A nanobody against the toxin RelE

The starting design is a nanobody that sits against the helices and a neighboring strand of RelE, an addiction module toxin from the Bacteroidota/Chlorobiota group. All three CDR loops take part. Every effect described here comes from computed structures and interface scores, not from experiment.

Target: MGHGRKPLYFHPSCEKDYKALSDDVQADAGYNLDLVQQGKAPEVSFGPLHSLGSGVMELRLDEDTDTYRVVYVAKFSEAVFVLDAFKKKSPTGSRFPKNITERIRQRYEQARRMNEQLSK

Starting nanobody: QVQLQESGGGLVQPGGSLRLSCAASGSISSFLFMGWYRQDPGKGRELVALIDSGGSTEYAGSVKGRFTISRDNAKNTVYLEMSSLKPEDTAVYYCNALRLTRGRELEQFWGQGTQVTVSS

Here is the predicted structure of the unmutated complex.
């Protein structure tokens, strides 16, 4: 297999939230997701969210005094999946609210099933 | 091509209930997601409820606890049970279905919409 670029899929439930980010935040996230699609590391701050699923990662994006997260998984063989996008209410807090972690776990499992379909 | 046909819309008083149906012209088992969107005049479509092939669901915060999405694969139909309806639920409701093509692109299908009006 060549070093092709993986397709990028947004979970249907997060597309609106991603588009509600400012144009600059969307552009920054899009540039870094494109790097991830190529198998490269993001150029912005990023890290794993192991408790939400194997290979779940977050981009950490800043604009002015606001902090944003774009949650994705790139470990799957067939595609990169964007699972969530949101503004973080506390830029220094490390914990996500339980409703956010629960929805990311559900969307991770849905992405895993999509990836299995793609590999058939 | 799969065709989606909504039914069940109408005029209802606040606090009332409606059941929307979305009948597909073919099997719905191949769709990764089916869902209901709604649209106010002059605005974009908003995701209301989503159901995946395994039966997992997700709802917009404004309808959680009041609306229930379900699917019946034998009838190739997806339902939206709406209760405790409010004037702000007034909109055209659209059925949507998503699947992956062999070319790894998301293919979307939309119904023509059904009007729900909540008014005293």

Residues are numbered sequentially along each chain, without an antibody numbering scheme. On the nonpolar side of the interface, binder F33, L50 and L98 gather around target P12, binder L32 rests on M114, and binder L100 lies against Y9, M114 and L118. CDR2 supplies acidic side chains, with binder D52 pairing with target R113 and binder E58 with target R107. Each candidate carries one binder mutation and is compared with the baseline, the best design so far.

The first candidate, S30R in CDR1, is predicted to impair binding severely. The serine has no steady contact with the target, yet with arginine the complex has no reliable pose. The contacts do not explain this loss, and the starting design remains the baseline.

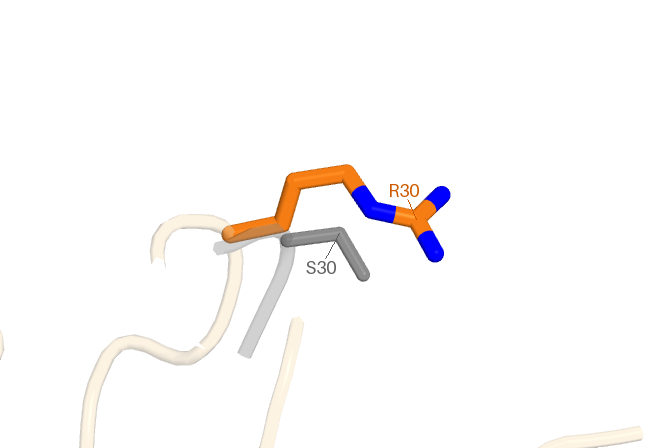
S30R, with no target residue near enough to draw; close-ups show the old side chain in gray, the new one in orange and target residues in blue. Throughout, dashed lines are the polar contacts of just the one model drawn; some don't hold up in repeat predictions, and the text doesn't count them.

For F33T, also in CDR1, the predicted effect is strongly negative. The phenylalanine lies against target H11, P12 and Q110, whereas the threonine variant cannot be placed with confidence. A small, branched side chain probably cannot cover the surface that the ring spans. F33 stays.

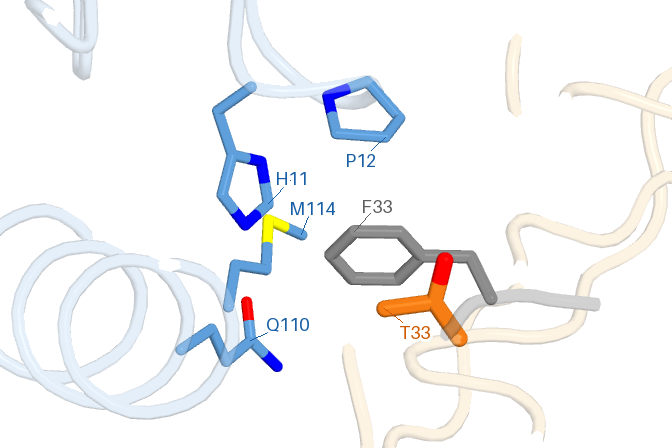
F33T with target H11, P12, Q110 and M114.

G55R in CDR2 is disfavored by the calculation, though less severely, and is dropped. Neither residue touches the target consistently, so the contacts offer no explanation. Glycine allows backbone angles that other residues find costly, which may matter in this loop.

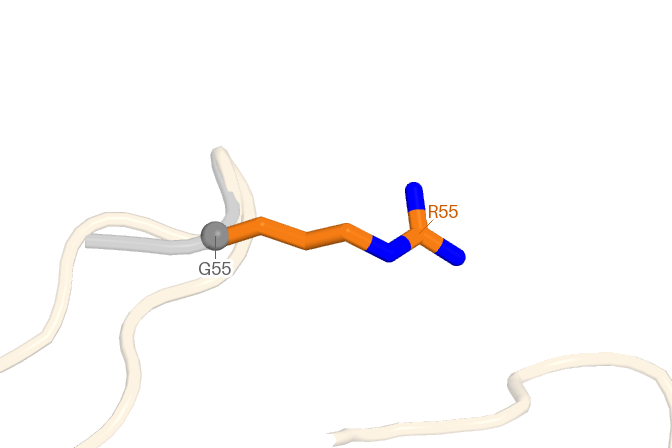
G55R, with no target residue close enough to be drawn.

E58Q is predicted to destabilize the complex greatly. The glutamate hydrogen-bonds to target S13 and forms a salt bridge with R107; with glutamine, no dependable pose emerges. Since the amide is nearly the same size but neutral, the lost charge is a likely cause. The baseline keeps E58.

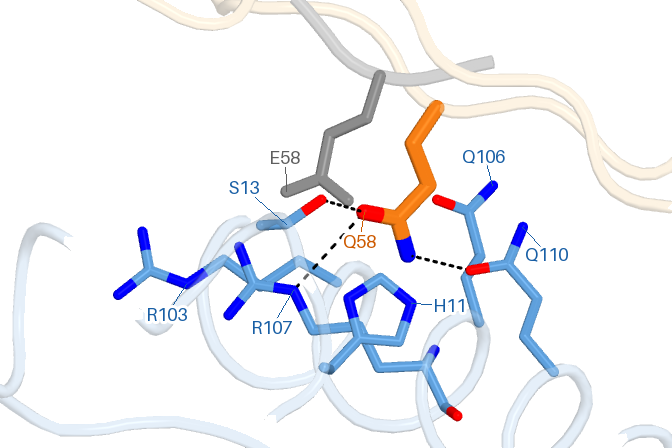
E58Q with target H11, S13, R103, Q106, R107 and Q110.

In CDR3, L106W is heavily disfavored by the calculation and is discarded. The leucine rests on target Y9, while tryptophan leaves the binder's placement uncertain. The indole may be too bulky for the space beside that tyrosine.

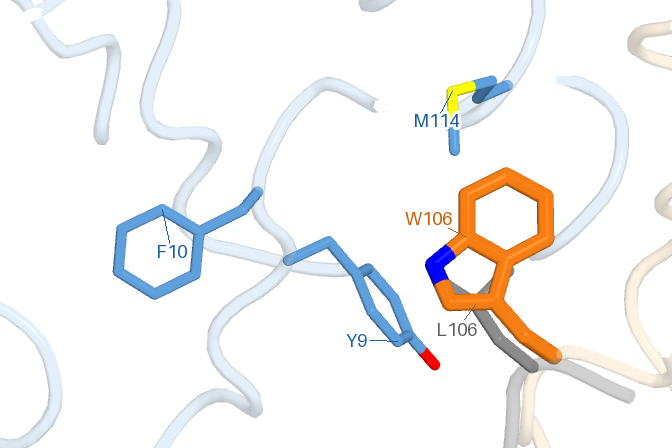
L106W with target Y9, F10 and M114.

L100F, in the same loop, is predicted to improve binding greatly. Phenylalanine keeps the leucine's contacts with target Y9, M114 and L118, and adds packing and a backbone hydrogen bond to Q117. CDR1 also engages further: binder S30 makes a backbone hydrogen bond to Q117, L32 packs against that same residue, and F33 reaches target M114. The broad ring probably fills this nonpolar patch more completely. This candidate becomes the baseline.

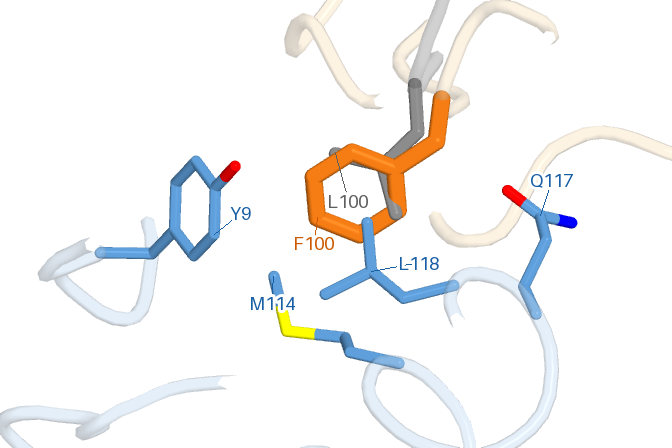
L100F with target Y9, M114, Q117 and L118.

Added to it, L32V in CDR1 has a clearly positive predicted effect. Valine touches target M114 and Q117 just as leucine does, so the differences lie elsewhere. Binder S56 gains packing and a hydrogen bond with target Q110, while binder D52 loses its hydrogen bond to Q110, and binder S30 and F100 lose their backbone bonds to Q117. The shorter side chain may let the loops settle a little differently. The baseline now carries both L100F and L32V.

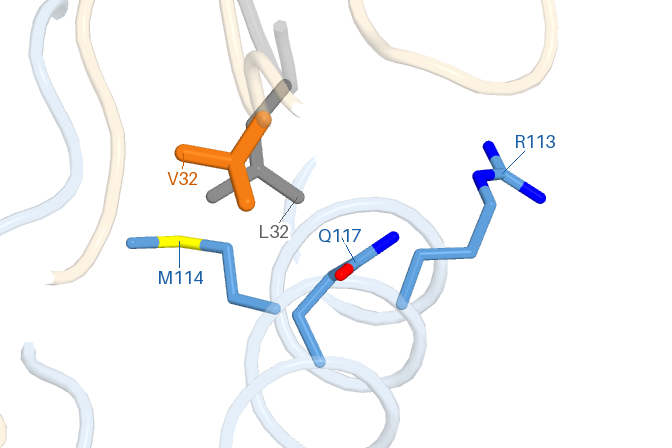
L32V with target R113, M114 and Q117.

D52H in CDR2 is predicted to impair binding sharply. The aspartate lies against target Q110 and forms a salt bridge with R113, but the histidine variant finds no convincing pose. A larger ring with no negative charge is presumably a poor partner for the arginine. D52 is retained.

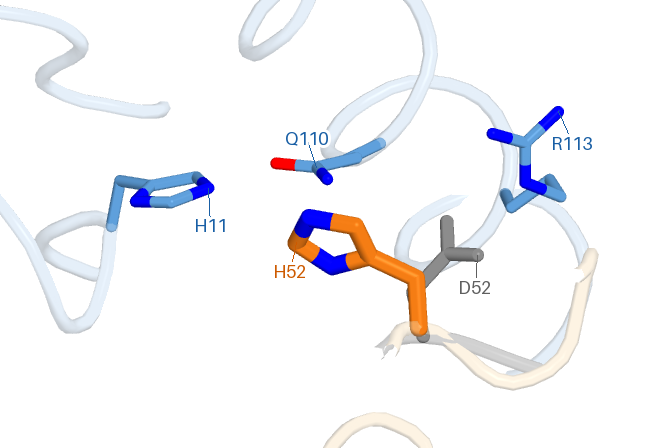
D52H, laid onto the earlier design's pose, with target H11, Q110 and R113.

The predicted effect of L98I in CDR3 is neutral. Both isomers rest on target P12, and binder L106 picks up a contact with target M114 without evident benefit. Either aliphatic shape seems to serve here, and the baseline keeps leucine.

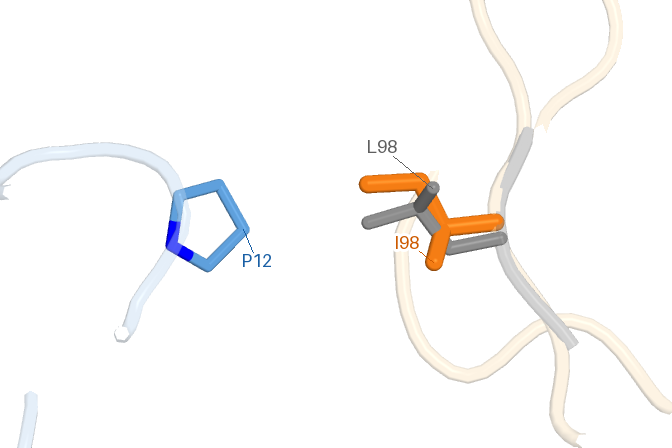
L98I with target P12.

F100Y is predicted to destabilize the complex severely. Where phenylalanine sits against target Y9, M114 and L118, tyrosine gives no trustworthy pose. The only addition is a hydroxyl group, which may be crowded or lack a hydrogen-bonding partner in these nonpolar surroundings. F100 stays.

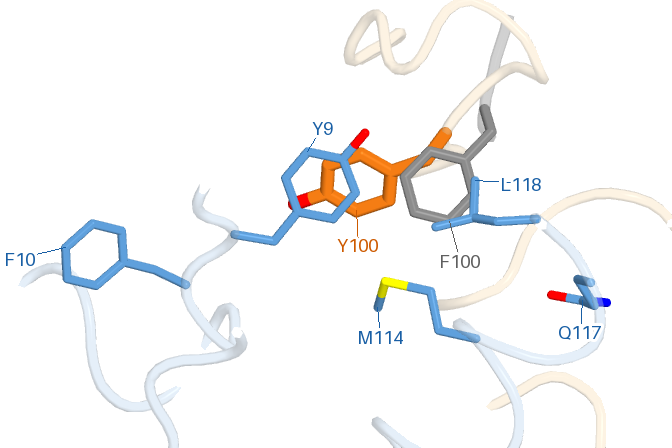
F100Y with target Y9, F10, M114, Q117 and L118.

With T57D in CDR2, predicted binding is essentially unchanged. Both residues hydrogen-bond to target Q106 through their backbone, which probably explains why the side chain matters little. The mutation is not carried forward.

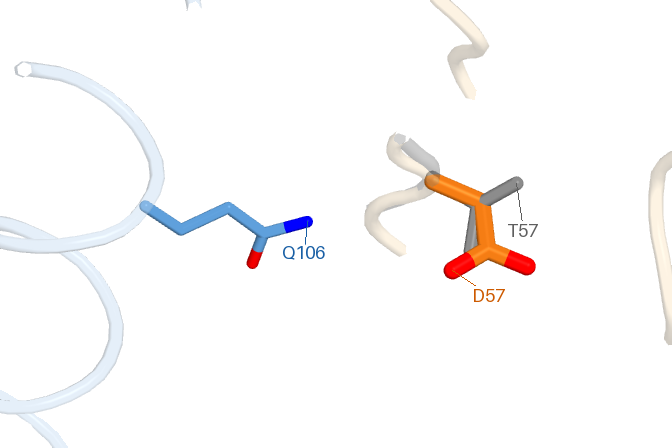
T57D with target Q106.

L106F has a large negative predicted effect and is set aside. The leucine's contact with target Y9 disappears, and the phenylalanine finds no steady replacement. Binder L98 also leaves target P12, and binder S56 lets go of target Q110, although D52 regains its hydrogen bond there. Together with the tryptophan result, this suggests that aromatic rings fit poorly at position 106.

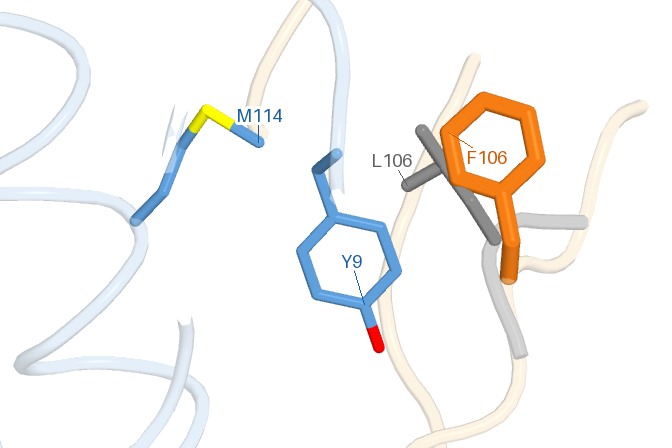
L106F with target Y9 and M114.

The calculation strongly disfavors F100M, so phenylalanine remains. Methionine still touches target Y9 and L118 but misses M114. Binder V32 loses target Q117 and binder S56 loses target Q110, while the D52 hydrogen bond to Q110 returns. Being nonpolar is apparently not enough: of the residues tried here, phenylalanine seems best shaped to cover the patch without bringing in a polar group.

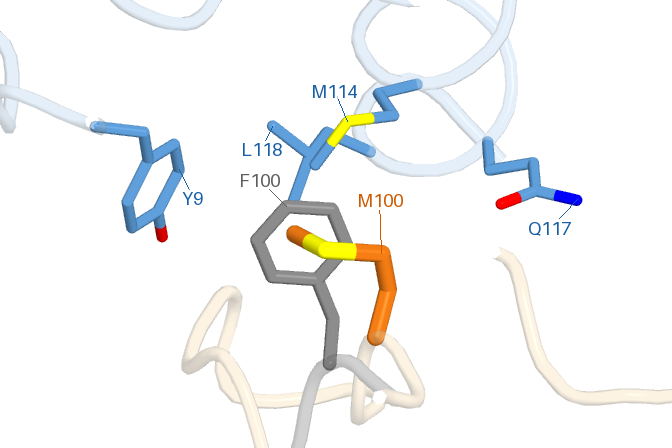
F100M with target Y9, M114, Q117 and L118.

S56V in CDR2 is predicted neither to improve nor to impair binding appreciably. Serine hydrogen-bonds to target Q106 and Q110 and packs against the latter, whereas valine only packs against Q106. Binder V32 loses target Q117, and binder D52 recovers its hydrogen bond to Q110, perhaps in compensation. The baseline is unchanged.

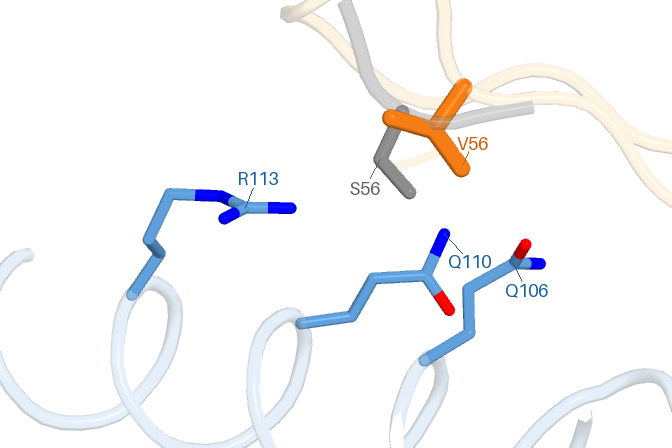
S56V with target Q106, Q110 and R113.

E58Q, now made on the baseline with V32 and F100, has a strongly negative predicted effect. This time a pose is obtained, in which glutamine hydrogen-bonds to target R113 and the backbone of Q106 and touches E109. These contacts apparently cannot replace the glutamate's hydrogen bond to target S13 and salt bridge with R107, so E58 is kept.

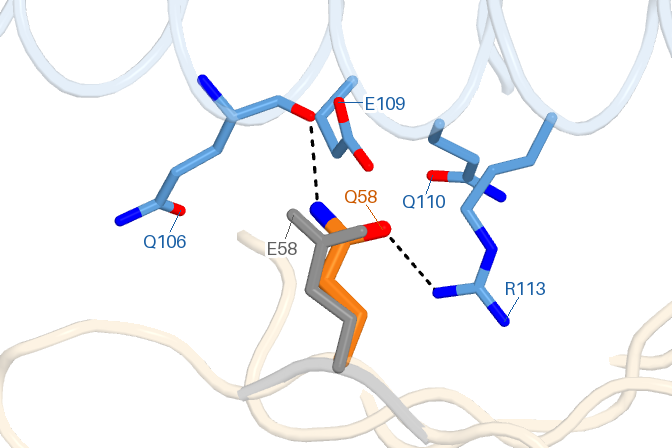
E58Q, with the old binder laid onto the new pose, and target Q106, E109, Q110 and R113.

E58D is predicted to destabilize the complex greatly and is not adopted. Aspartate loses target S13 and R107 and only grazes R113. The pose shifts: binder F33 leaves target H11 and P12 for R113, binder V32 loses target M114 as L106 gains it, and binder R45 comes near the like charge of target K16. Glutamine has the length and aspartate the charge, so this position appears to need both.

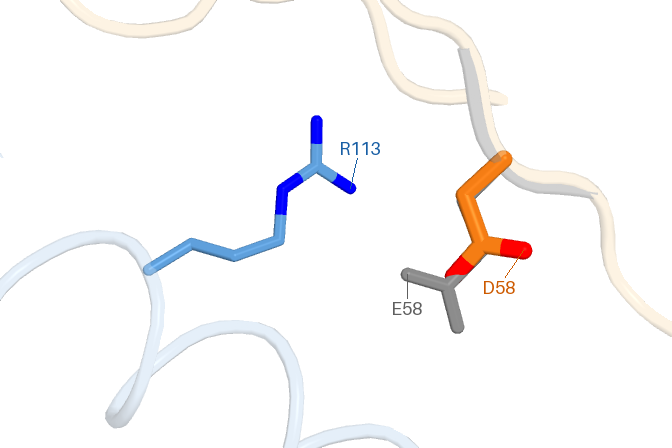
E58D, with the old binder laid onto the new pose, and target R113.

The best design overall carries L32V and L100F. It is predicted to bind far better than the start, and its interface is modeled with confidence.

Final nanobody: QVQLQESGGGLVQPGGSLRLSCAASGSISSFVFMGWYRQDPGKGRELVALIDSGGSTEYAGSVKGRFTISRDNAKNTVYLEMSSLKPEDTAVYYCNALRFTRGRELEQFWGQGTQVTVSS

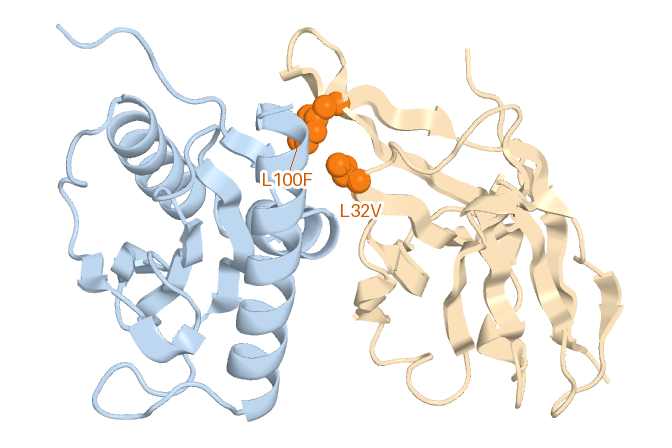
The final complex, with the target in pale blue, the binder in pale orange and the side chains that differ from the start as orange spheres.

The predictions favor a binder that covers two nonpolar areas of RelE. Target Y9, M114 and L118 are best met by phenylalanine at binder position 100, flanked by a compact valine at 32 and leucine at 106. Target P12 is covered by the ring of binder F33, with aliphatic side chains at 50 and 98. Target R113 and R107 call for acidic partners, aspartate at binder position 52 and the longer glutamate at 58. Binder R104 pairs with target E78 in the model, though its importance is untested.

Binder positions 56, 57 and 98 tolerate the substitutions tried, without predicted gain. The calculations argue against tyrosine or methionine at 100, aromatic rings at 106, threonine at 33, histidine at 52, and a neutral or shortened side chain at 58. They also disfavor arginine at 30 and 55, even though the original residues there make no steady target contact in the final design.